User: How can a nanobody grip a surface that mixes charged helices with loops of exposed backbone and hydrophobic side chains? The target is a DUF6659 family protein from Nitrosopumilus sp.

Target sequence: MTVLHSSNLNRLEEECNTILENDKIKFVGVINSLGNLIAGGFRKGIVQVVTDEVQKMMYMQLKLDLNMRKEYDELFGSVNYVVSNRKNADKISIPIGTYMILVITETNFDHELTIKKITSTFKPILDNYT

Starting nanobody: QVQLQESGGGLVQAGGSLTLSCAVSGLTSSNYVMGWFRQAPGKEREFVAAIRWAVGSAYYTDSVKGRFTISRDNAKNTVFLQMNSLKPEDTAVYYCAARRSGYGYYYGSVEDVDYWGQGTQVTVSS

The two are predicted to dock like this:
Amino acid sequence: MTVLHSSNLNRLEEECNTILENDKIKFVGVINSLGNLIAGGFRKGIVQVVTDEVQKMMYMQLKLDLNMRKEYDELFGSVNYVVSNRKNADKISIPIGTYMILVITETNFDHELTIKKITSTFKPILDNYT
Amino acid sequence: QVQLQESGGGLVQAGGSLTLSCAVSGLTSSNYVMGWFRQAPGKEREFVAAIRWAVGSAYYTDSVKGRFTISRDNAKNTVFLQMNSLKPEDTAVYYCAARRSGYGYYYGSVEDVDYWGQGTQVTVSS
């Protein structure tokens, strides 16, 4: 089982805070294989309308979706990200190793540059755990 | 409802060590960030250290890095602050704090804390 060192966890929190400086981003978080939020969260001032249990269930459902998509990796290559576009928000799921970066934004968010920045920022931090 | 009770404060000589404990009751989930703040006389309450209860990840203010260690024991519902190499500048009332972990954590922000303990005095003499 891979364990993140405390200095790397500080870095993840700081990078999540930097990403949240974009006022179109409502949430950025790092979710581990057990569905726990290990860094980040909602932008300050966002009212959470769901219970902690429902929120964890939503994380687990998104991770399961990413895992099920691996079935077609031989045909289409690995998943880079998944975007769920809804009337009121976009959700972006970015798999990195056994972790998932979840980003929640305003609807119809222009996500490509933000995904590239998140991937280049978080992948070096998360890949070093063997 | 969450309740926090600190213990372990006292008088210690500069260079010495002290361990603070915070007994935590009323947690209904593991989605909390636990932490320590301190307030010296005439000063504002300031952030010291935090730990995400569920995963044990920890964060520290710069002035205590390498000297202080925050930890938790889930079985005993207790948060600890091990303070080593103490300086007179560390003299303060130390407060245990809790907040829900569903937000990005902006360290040093007292207005984000949901629950406070009563405080325990730490005095470091020269």
């Amino acid at each position: 089982m891979t364990v993140l060192h405390s200095s790397n966890l500080n870095r993840l929190e700081e990078e999540c805070n930097t990403i949240l400086e974009n006022d179109k981003i409502k949430f950025v978080g790092v979710i581990n294989s057990l569905g726990n939020l290990i860094a980040g969260g909602f932008r300050k001032g966002i009212v959470q309308v769901v219970t902690d249990e429902v929120q964890k269930m939503m994380y687990m459902q998104l991770k399961l979706d990413l895992n099920m998509r691996k079935e077609y990796d031989e045909l289409f290559g690995s998943v880079n990200y998944v975007v769920s576009n809804r009337k009121n928000a976009d959700k972006i799921s970015i798999p990195i190793g056994t972790y998932m970066i979840l980003v929640i934004t305003e609807t119809n968010f222009d996500h490509e540059l933000t995904i590239k920045k998140i991937t280049s920022t978080f992948k070096p931090i998360l890949d070093n755990y063997t | 409802q969450v309740q926090l009770q600190e213990s372990g404060g006292g008088l210690v000589q500069a260079g010495g060590s002290l361990t603070l404990s915070c007994a935590v009751s009323g947690l209904t989930s593991s989605n909390y960030v636990m932490g320590w703040f301190r307030q010296a006389p005439g000063k504002e309450r300031e952030f010291v250290a935090a730990i995400r209860w569920a995963v044990g990840s920890a964060y520290y203010t710069d002035s205590v890095k390498g000297r202080f260690t925050i930890s938790r024991d889930n079985a005993k519902n207790t948060v600890f602050l091990q303070m080593n190499s103490l300086k007179p500048e560390d003299t303060a009332v130390y407060y245990c704090a809790a907040r829900r972990s569903g937000y990005g954590y902006y360290y040093g922000s007292v207005e984000d804390v949901d629950y406070w303990g009563q405080g325990t005095q730490v005095t470091v003499s020269s």

Reply: It has to cover greasy patches while replacing the hydrogen bonds that polar groups lose when water is displaced. All structures and changes in binding here are predictions, not measurements. Numbering is sequential along each chain, not an antibody scheme. Substitutions are always in the binder, and each variant is compared with the parent sequence, the best so far.

User: What does R52I+G104A do?

Reply: It is expected to hurt. In the parent, binder R52 in CDR2 forms a salt bridge with target E13 and hydrogen-bonds to target G40's backbone, while G104 in CDR3 pairs backbones with target F42. Isoleucine cannot supply arginine's polar bonds, but the variant has no reliable pose to confirm that explanation.

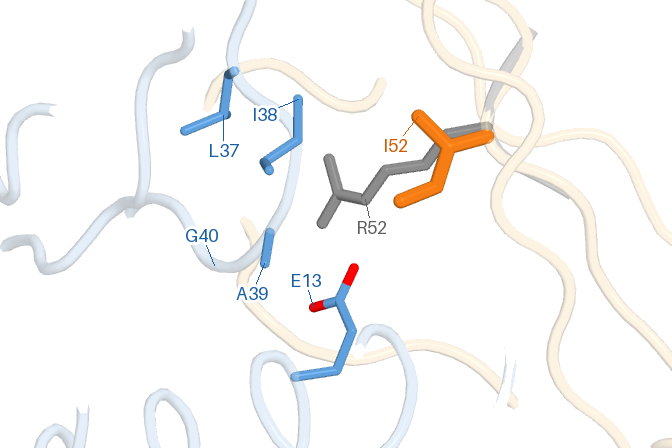
R52I overlaid on the parent's pose near target E13 and G40, with the old side chain gray, the new one orange and target residues blue. In every panel, a dashed line is a polar contact in that particular model; a bond that most other predictions lack is treated as absent in the text.

User: And N31K+R100K+G104Y?

Reply: The model finds this less likely to bind. Binder N31 in CDR1 originally rests against target D52, which R100 in CDR3 only grazes. Tyrosine might crowd the backbone pairing at 104, though the placement is too uncertain to tell.

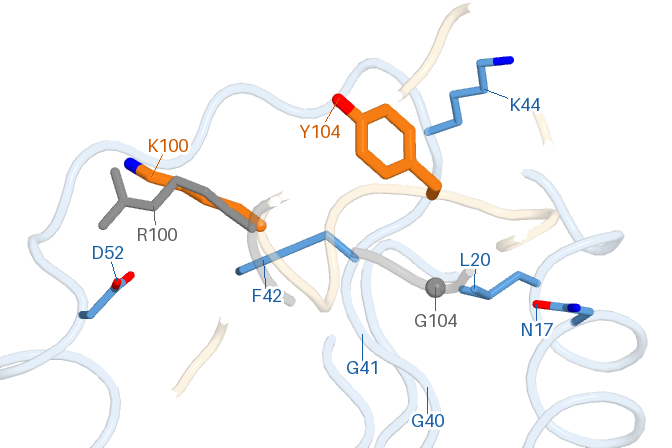
G104Y and R100K overlaid on the parent's pose near target F42 and D52.

User: What about G102Y+Y107N?

Reply: The modelled interface improves, making this the parent sequence. Binder Y102 keeps glycine's backbone bond to target F42 and adds packing against F42 and Q48, plausibly covering exposed surface. Binder 107 gives up its contact with target E13, while R100 gains a hydrogen bond to target Q48.

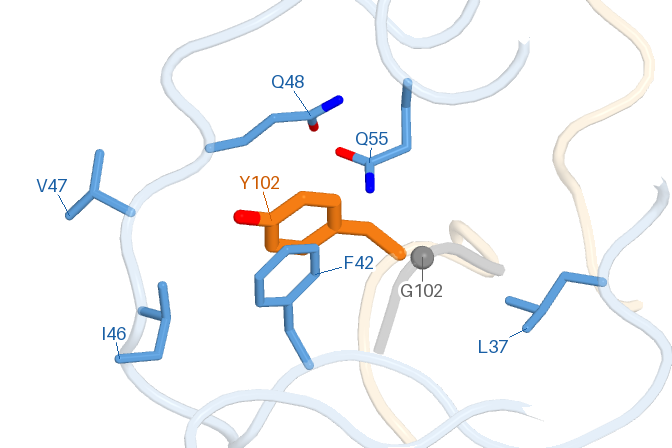
G102Y beside target F42 and Q48.

User: How does S30D+S57M+Y59R fare?

Reply: It is predicted to stabilize the complex, and all three are carried forward. In CDR2, serine 57 touches only target L9, whereas flexible, nonpolar methionine reaches L4, L9 and I38. Tyrosine 59 lies against target N10 and E13; arginine hydrogen-bonds to N10 and lies along L9 and E13. Binder 30 has no lasting contact either way, so the CDR2 changes seem the likelier contributors.

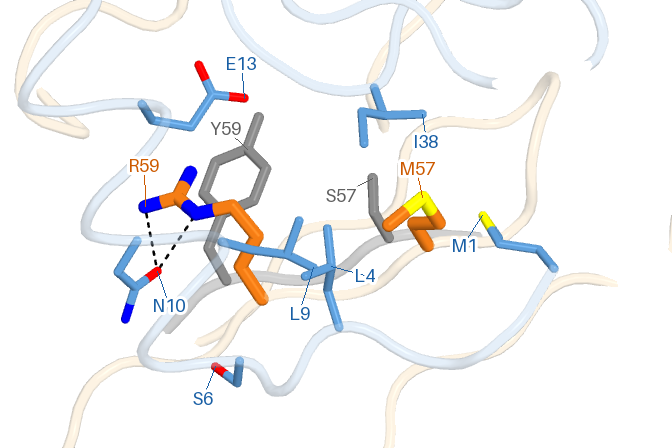
Y59R and S57M among target L4, L9, N10, E13 and I38.

User: What happens with R59Y+Y102G?

Reply: The modelled interface deteriorates sharply. These reversions remove binder 59's hydrogen bond to target N10 and binder 102's packing on target F42 and Q48. CDR1 also loses hydrogen bonds to target D52. The backbone bond at 102 survives, suggesting that the side chains matter, though their shares are unresolved.

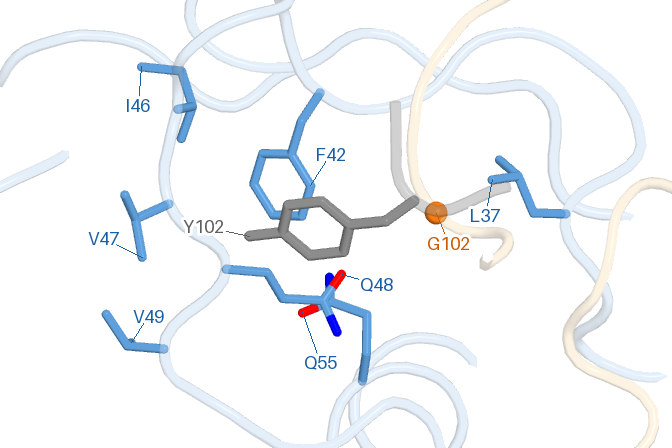
Y102G near target F42 and Q48.

User: And R100D+G104Q?

Reply: This pair is predicted to destabilize the complex. Glutamine 104 adds hydrogen bonds to target E13, G40 and G41 and packs against C16, N17 and L20. However, binder 100 loses its hydrogen bond to target Q48 and salt bridge to D52. Placing an acid near that acidic residue may outweigh the new contacts.

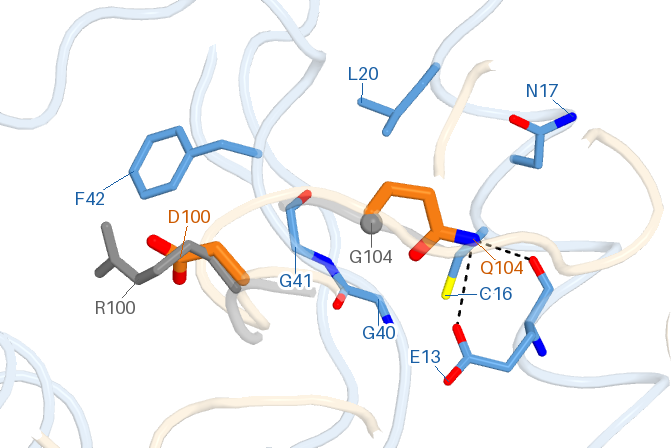
G104Q and R100D, with target E13, N17, G40 and G41.

User: What does G104D+Y105F give?

Reply: A variant far less likely to bind, by the model. The parent's G104 bonds to target F42 and its Y105 to target N17, both through binder backbone. No dependable pose emerges, so the cost of burying aspartate near target E13 is only a possible cause.

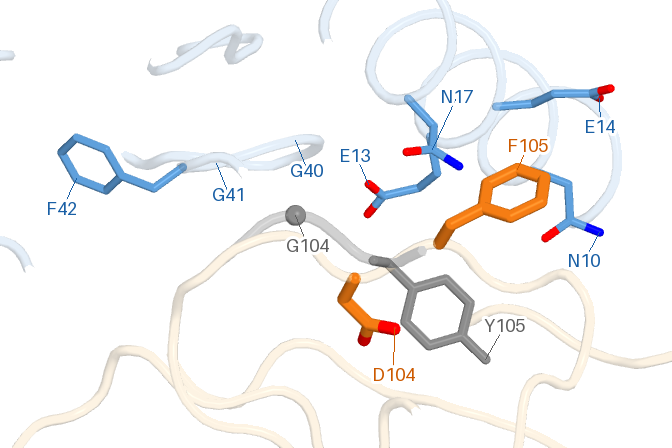
Y105F and G104D near target E13, N17 and F42.

User: How about Y105N+N107P?

Reply: Together they are expected to hurt. Binder 105 trades its backbone bond to target N17 for contact with K44, and binder E111 loses its backbone bond to K44. Position 107 hardly engages the target before or after, but proline's rigidity could reshape CDR3.

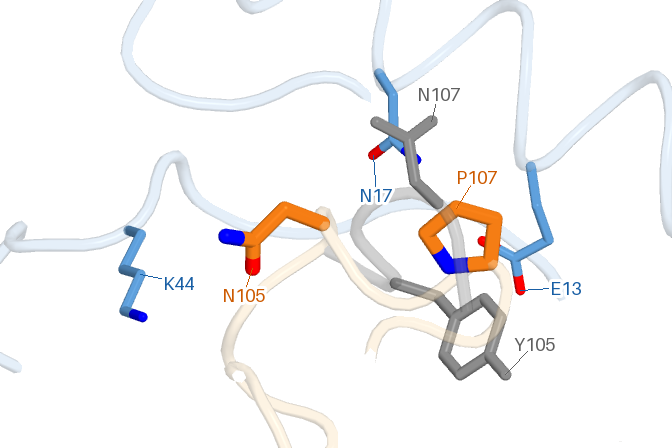
Y105N and N107P with target E13, N17 and K44.

User: And D30S+Y103F+E111I?

Reply: The prediction is strong destabilization. In the parent, binder Y103 lies against target F42, R43 and K44 and hydrogen-bonds to I46's backbone. Phenylalanine lacks the hydroxyl for such a bond. With no trustworthy pose, and E111's link to target K44 also at stake, the cause stays open.

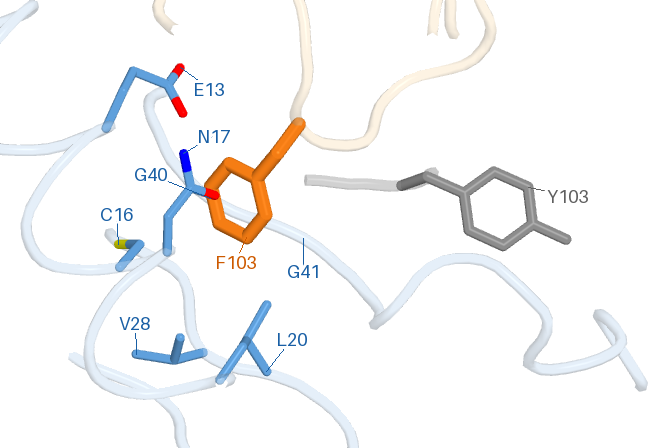
Y103F overlaid on the parent's pose, with target N17, G40 and G41.

User: What comes of S101N+Y102E?

Reply: The modelled interface deteriorates considerably. Binder 101 just brushes target L37 and G40 in both versions. Glutamate 102 retains tyrosine's contacts with target F42 and Q48 but brings negative charge close to D52, a likely repulsion. Binder R100 also loses its bond to target Q48.

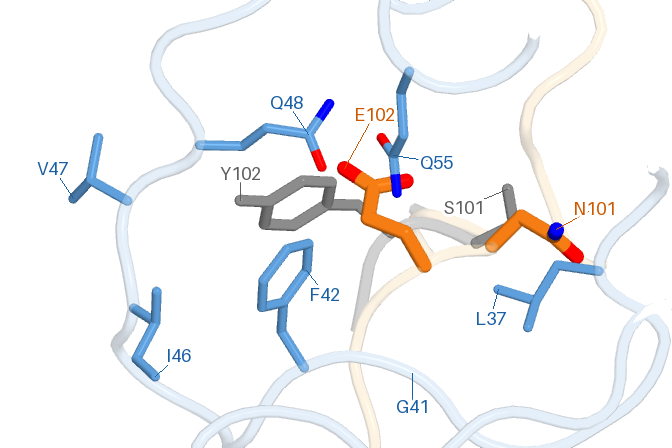
Y102E and S101N near target L37, F42 and Q48.

User: What about R59K+Y102N+Y106P?

Reply: By the model, binding becomes much less likely. The replaced side chains contact target N10 (binder R59), F42 and Q48 (Y102), and N17 (Y106). Losing two rings and constraining the loop could both matter, but the complex is too poorly defined to say.

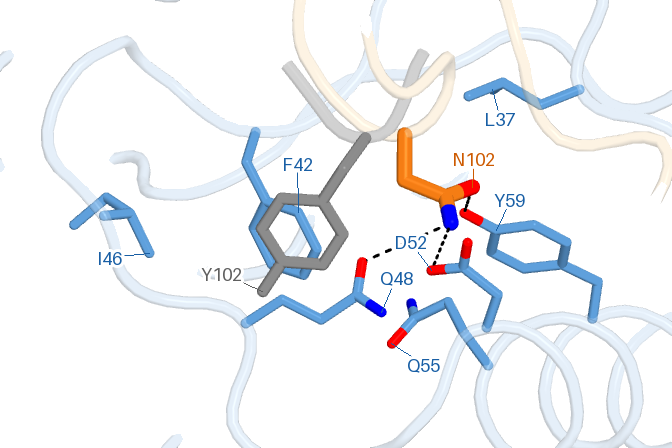
Y102N near target F42, Q48 and D52.

User: And Y103N+N107Y?

Reply: That is expected to hurt badly. Asparagine 103 only skims the target loop, losing tyrosine's packing on F42, R43 and K44 and its bond to I46. It is probably too short. The tyrosine restored at binder 107 finds no stable contact to compensate.

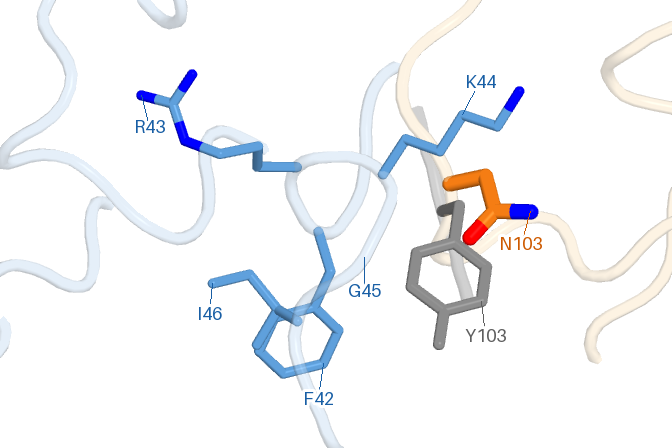
Y103N beside the target loop from F42 to I46.

User: How does Y106F+D112E turn out?

Reply: It is predicted to destabilize the complex greatly. Binder 106 leaves target N17, and lengthening the acid at 112 loses the salt bridge with target K44. Backbone bonds from binder Y105 and E111 to those same residues disappear too, suggesting that this stretch of CDR3 depends on precise geometry.

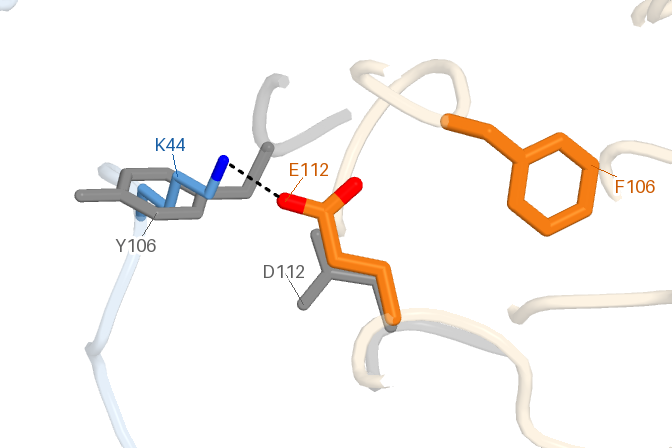
Y106F and D112E with target K44, the parent overlaid on the variant's pose.

User: What of N31F+Y103K?

Reply: The model rates it far less likely to bind. Phenylalanine cannot reproduce binder N31's side-chain hydrogen bonding to target D52, and lysine puts a positive charge where Y103 meets target R43 and K44. Both explanations are tentative, since the binder has no well-defined placement.

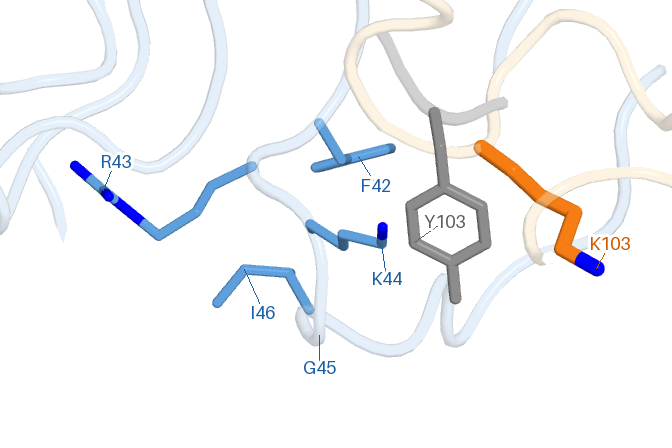
Y103K near target F42, R43 and K44.

User: And S29R+G104S?

Reply: The modelled interface improves, and this becomes the parent sequence. Serine 104 keeps the backbone bond to target F42, packs against G40 and G41, and hydrogen-bonds to N17, apparently suiting a tight polar space. Binder 29 loses its bond to target D52, while D30 bonds to target K56 and N31 switches its hydrogen bonding from D52 to E53 and K56. Either substitution could drive the gain.

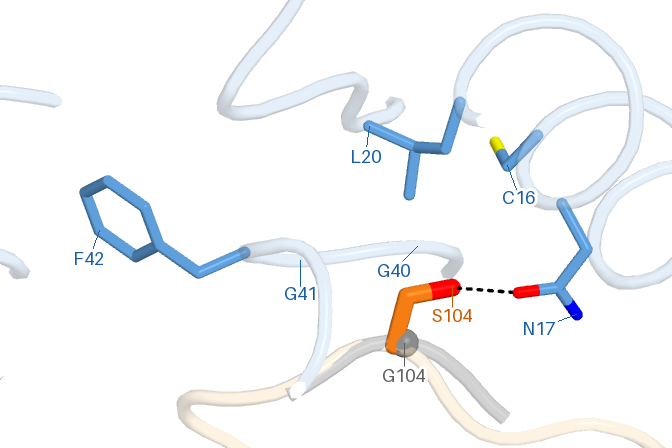
G104S among target N17, G40, G41 and F42.

User: What does R100K+Y103R do?

Reply: Substantial destabilization is predicted. Lysine 100 keeps the salt bridge with target D52 but loses the bond to Q48. Arginine 103 gives up tyrosine's packing and its bond to target I46, perhaps disfavored by the basic loop. CDR1's bonds to target E53 and K56 also go.

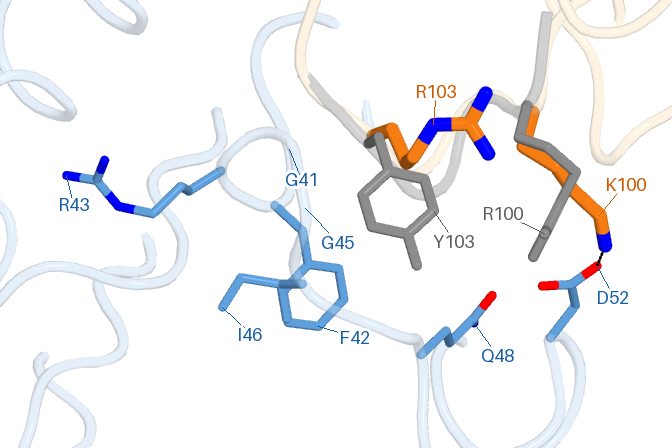
Y103R and R100K near target F42, I46, Q48 and D52.

User: And Y103H+Y105W?

Reply: These are expected to hurt a great deal. Yet histidine 103 preserves the contacts with target F42, K44 and I46, and tryptophan 105 keeps the backbone bond to target N17. CDR1 again loses its bonds to target E53 and K56, but the local contacts do not explain so large a decline.

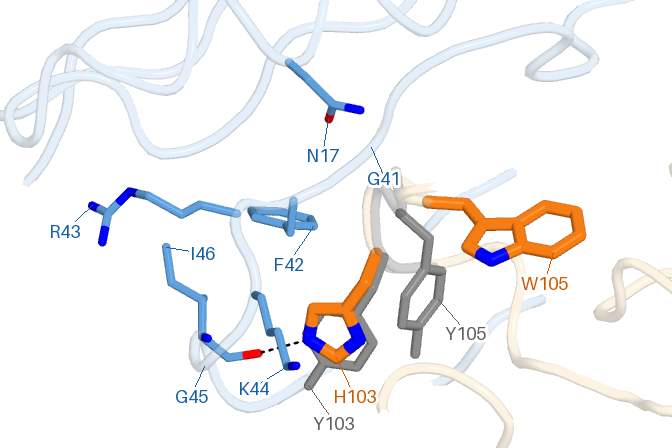
Y103H and Y105W with target N17, F42, K44 and I46.

User: Which design comes out best overall?

Reply: The one carrying S29R+S30D+S57M+Y59R+G102Y+G104S+Y107N. It has a confidently modelled interface and is far more likely to bind than the start, by the model.

Final sequence: QVQLQESGGGLVQAGGSLTLSCAVSGLTRDNYVMGWFRQAPGKEREFVAAIRWAVGMARYTDSVKGRFTISRDNAKNTVFLQMNSLKPEDTAVYYCAARRSYYSYYNGSVEDVDYWGQGTQVTVSS

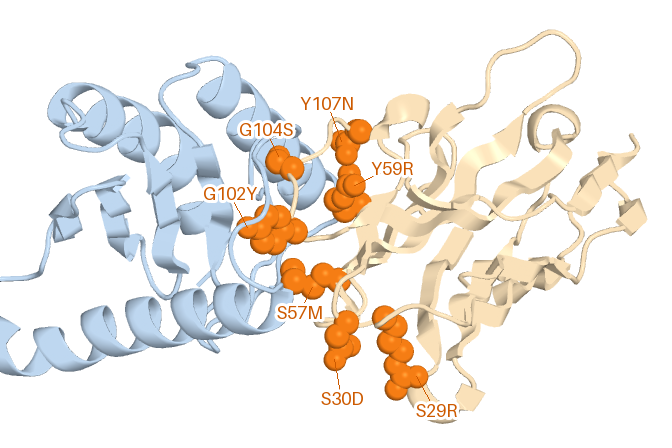
The final complex, target pale blue and binder pale orange, with side chains that differ from the start as orange spheres.

User: What does this target want from a binder?

Reply: The predictions favor a CDR3 that pairs backbones with target F42 through positions 102 and 104, with tyrosines at 102 and 103 covering the target loop. Small, polar serine suits 104. Binder R100 engages target Q48 and D52, D112 pairs with target K44, and Y105 and Y106 meet target N17.

In CDR2, they favor R52 against target E13, hydrophobic M57 over target L4, L9 and I38, and R59 bonding to target N10. In CDR1, polar N31 reaches target E53 and K56.

They argue against acids near target D52, proline at binder 106 or 107, and replacing Y102 or Y103. Even conservative changes such as Y106F+D112E are expected to hurt. Because every variant combines substitutions, each preference for a single position remains an inference.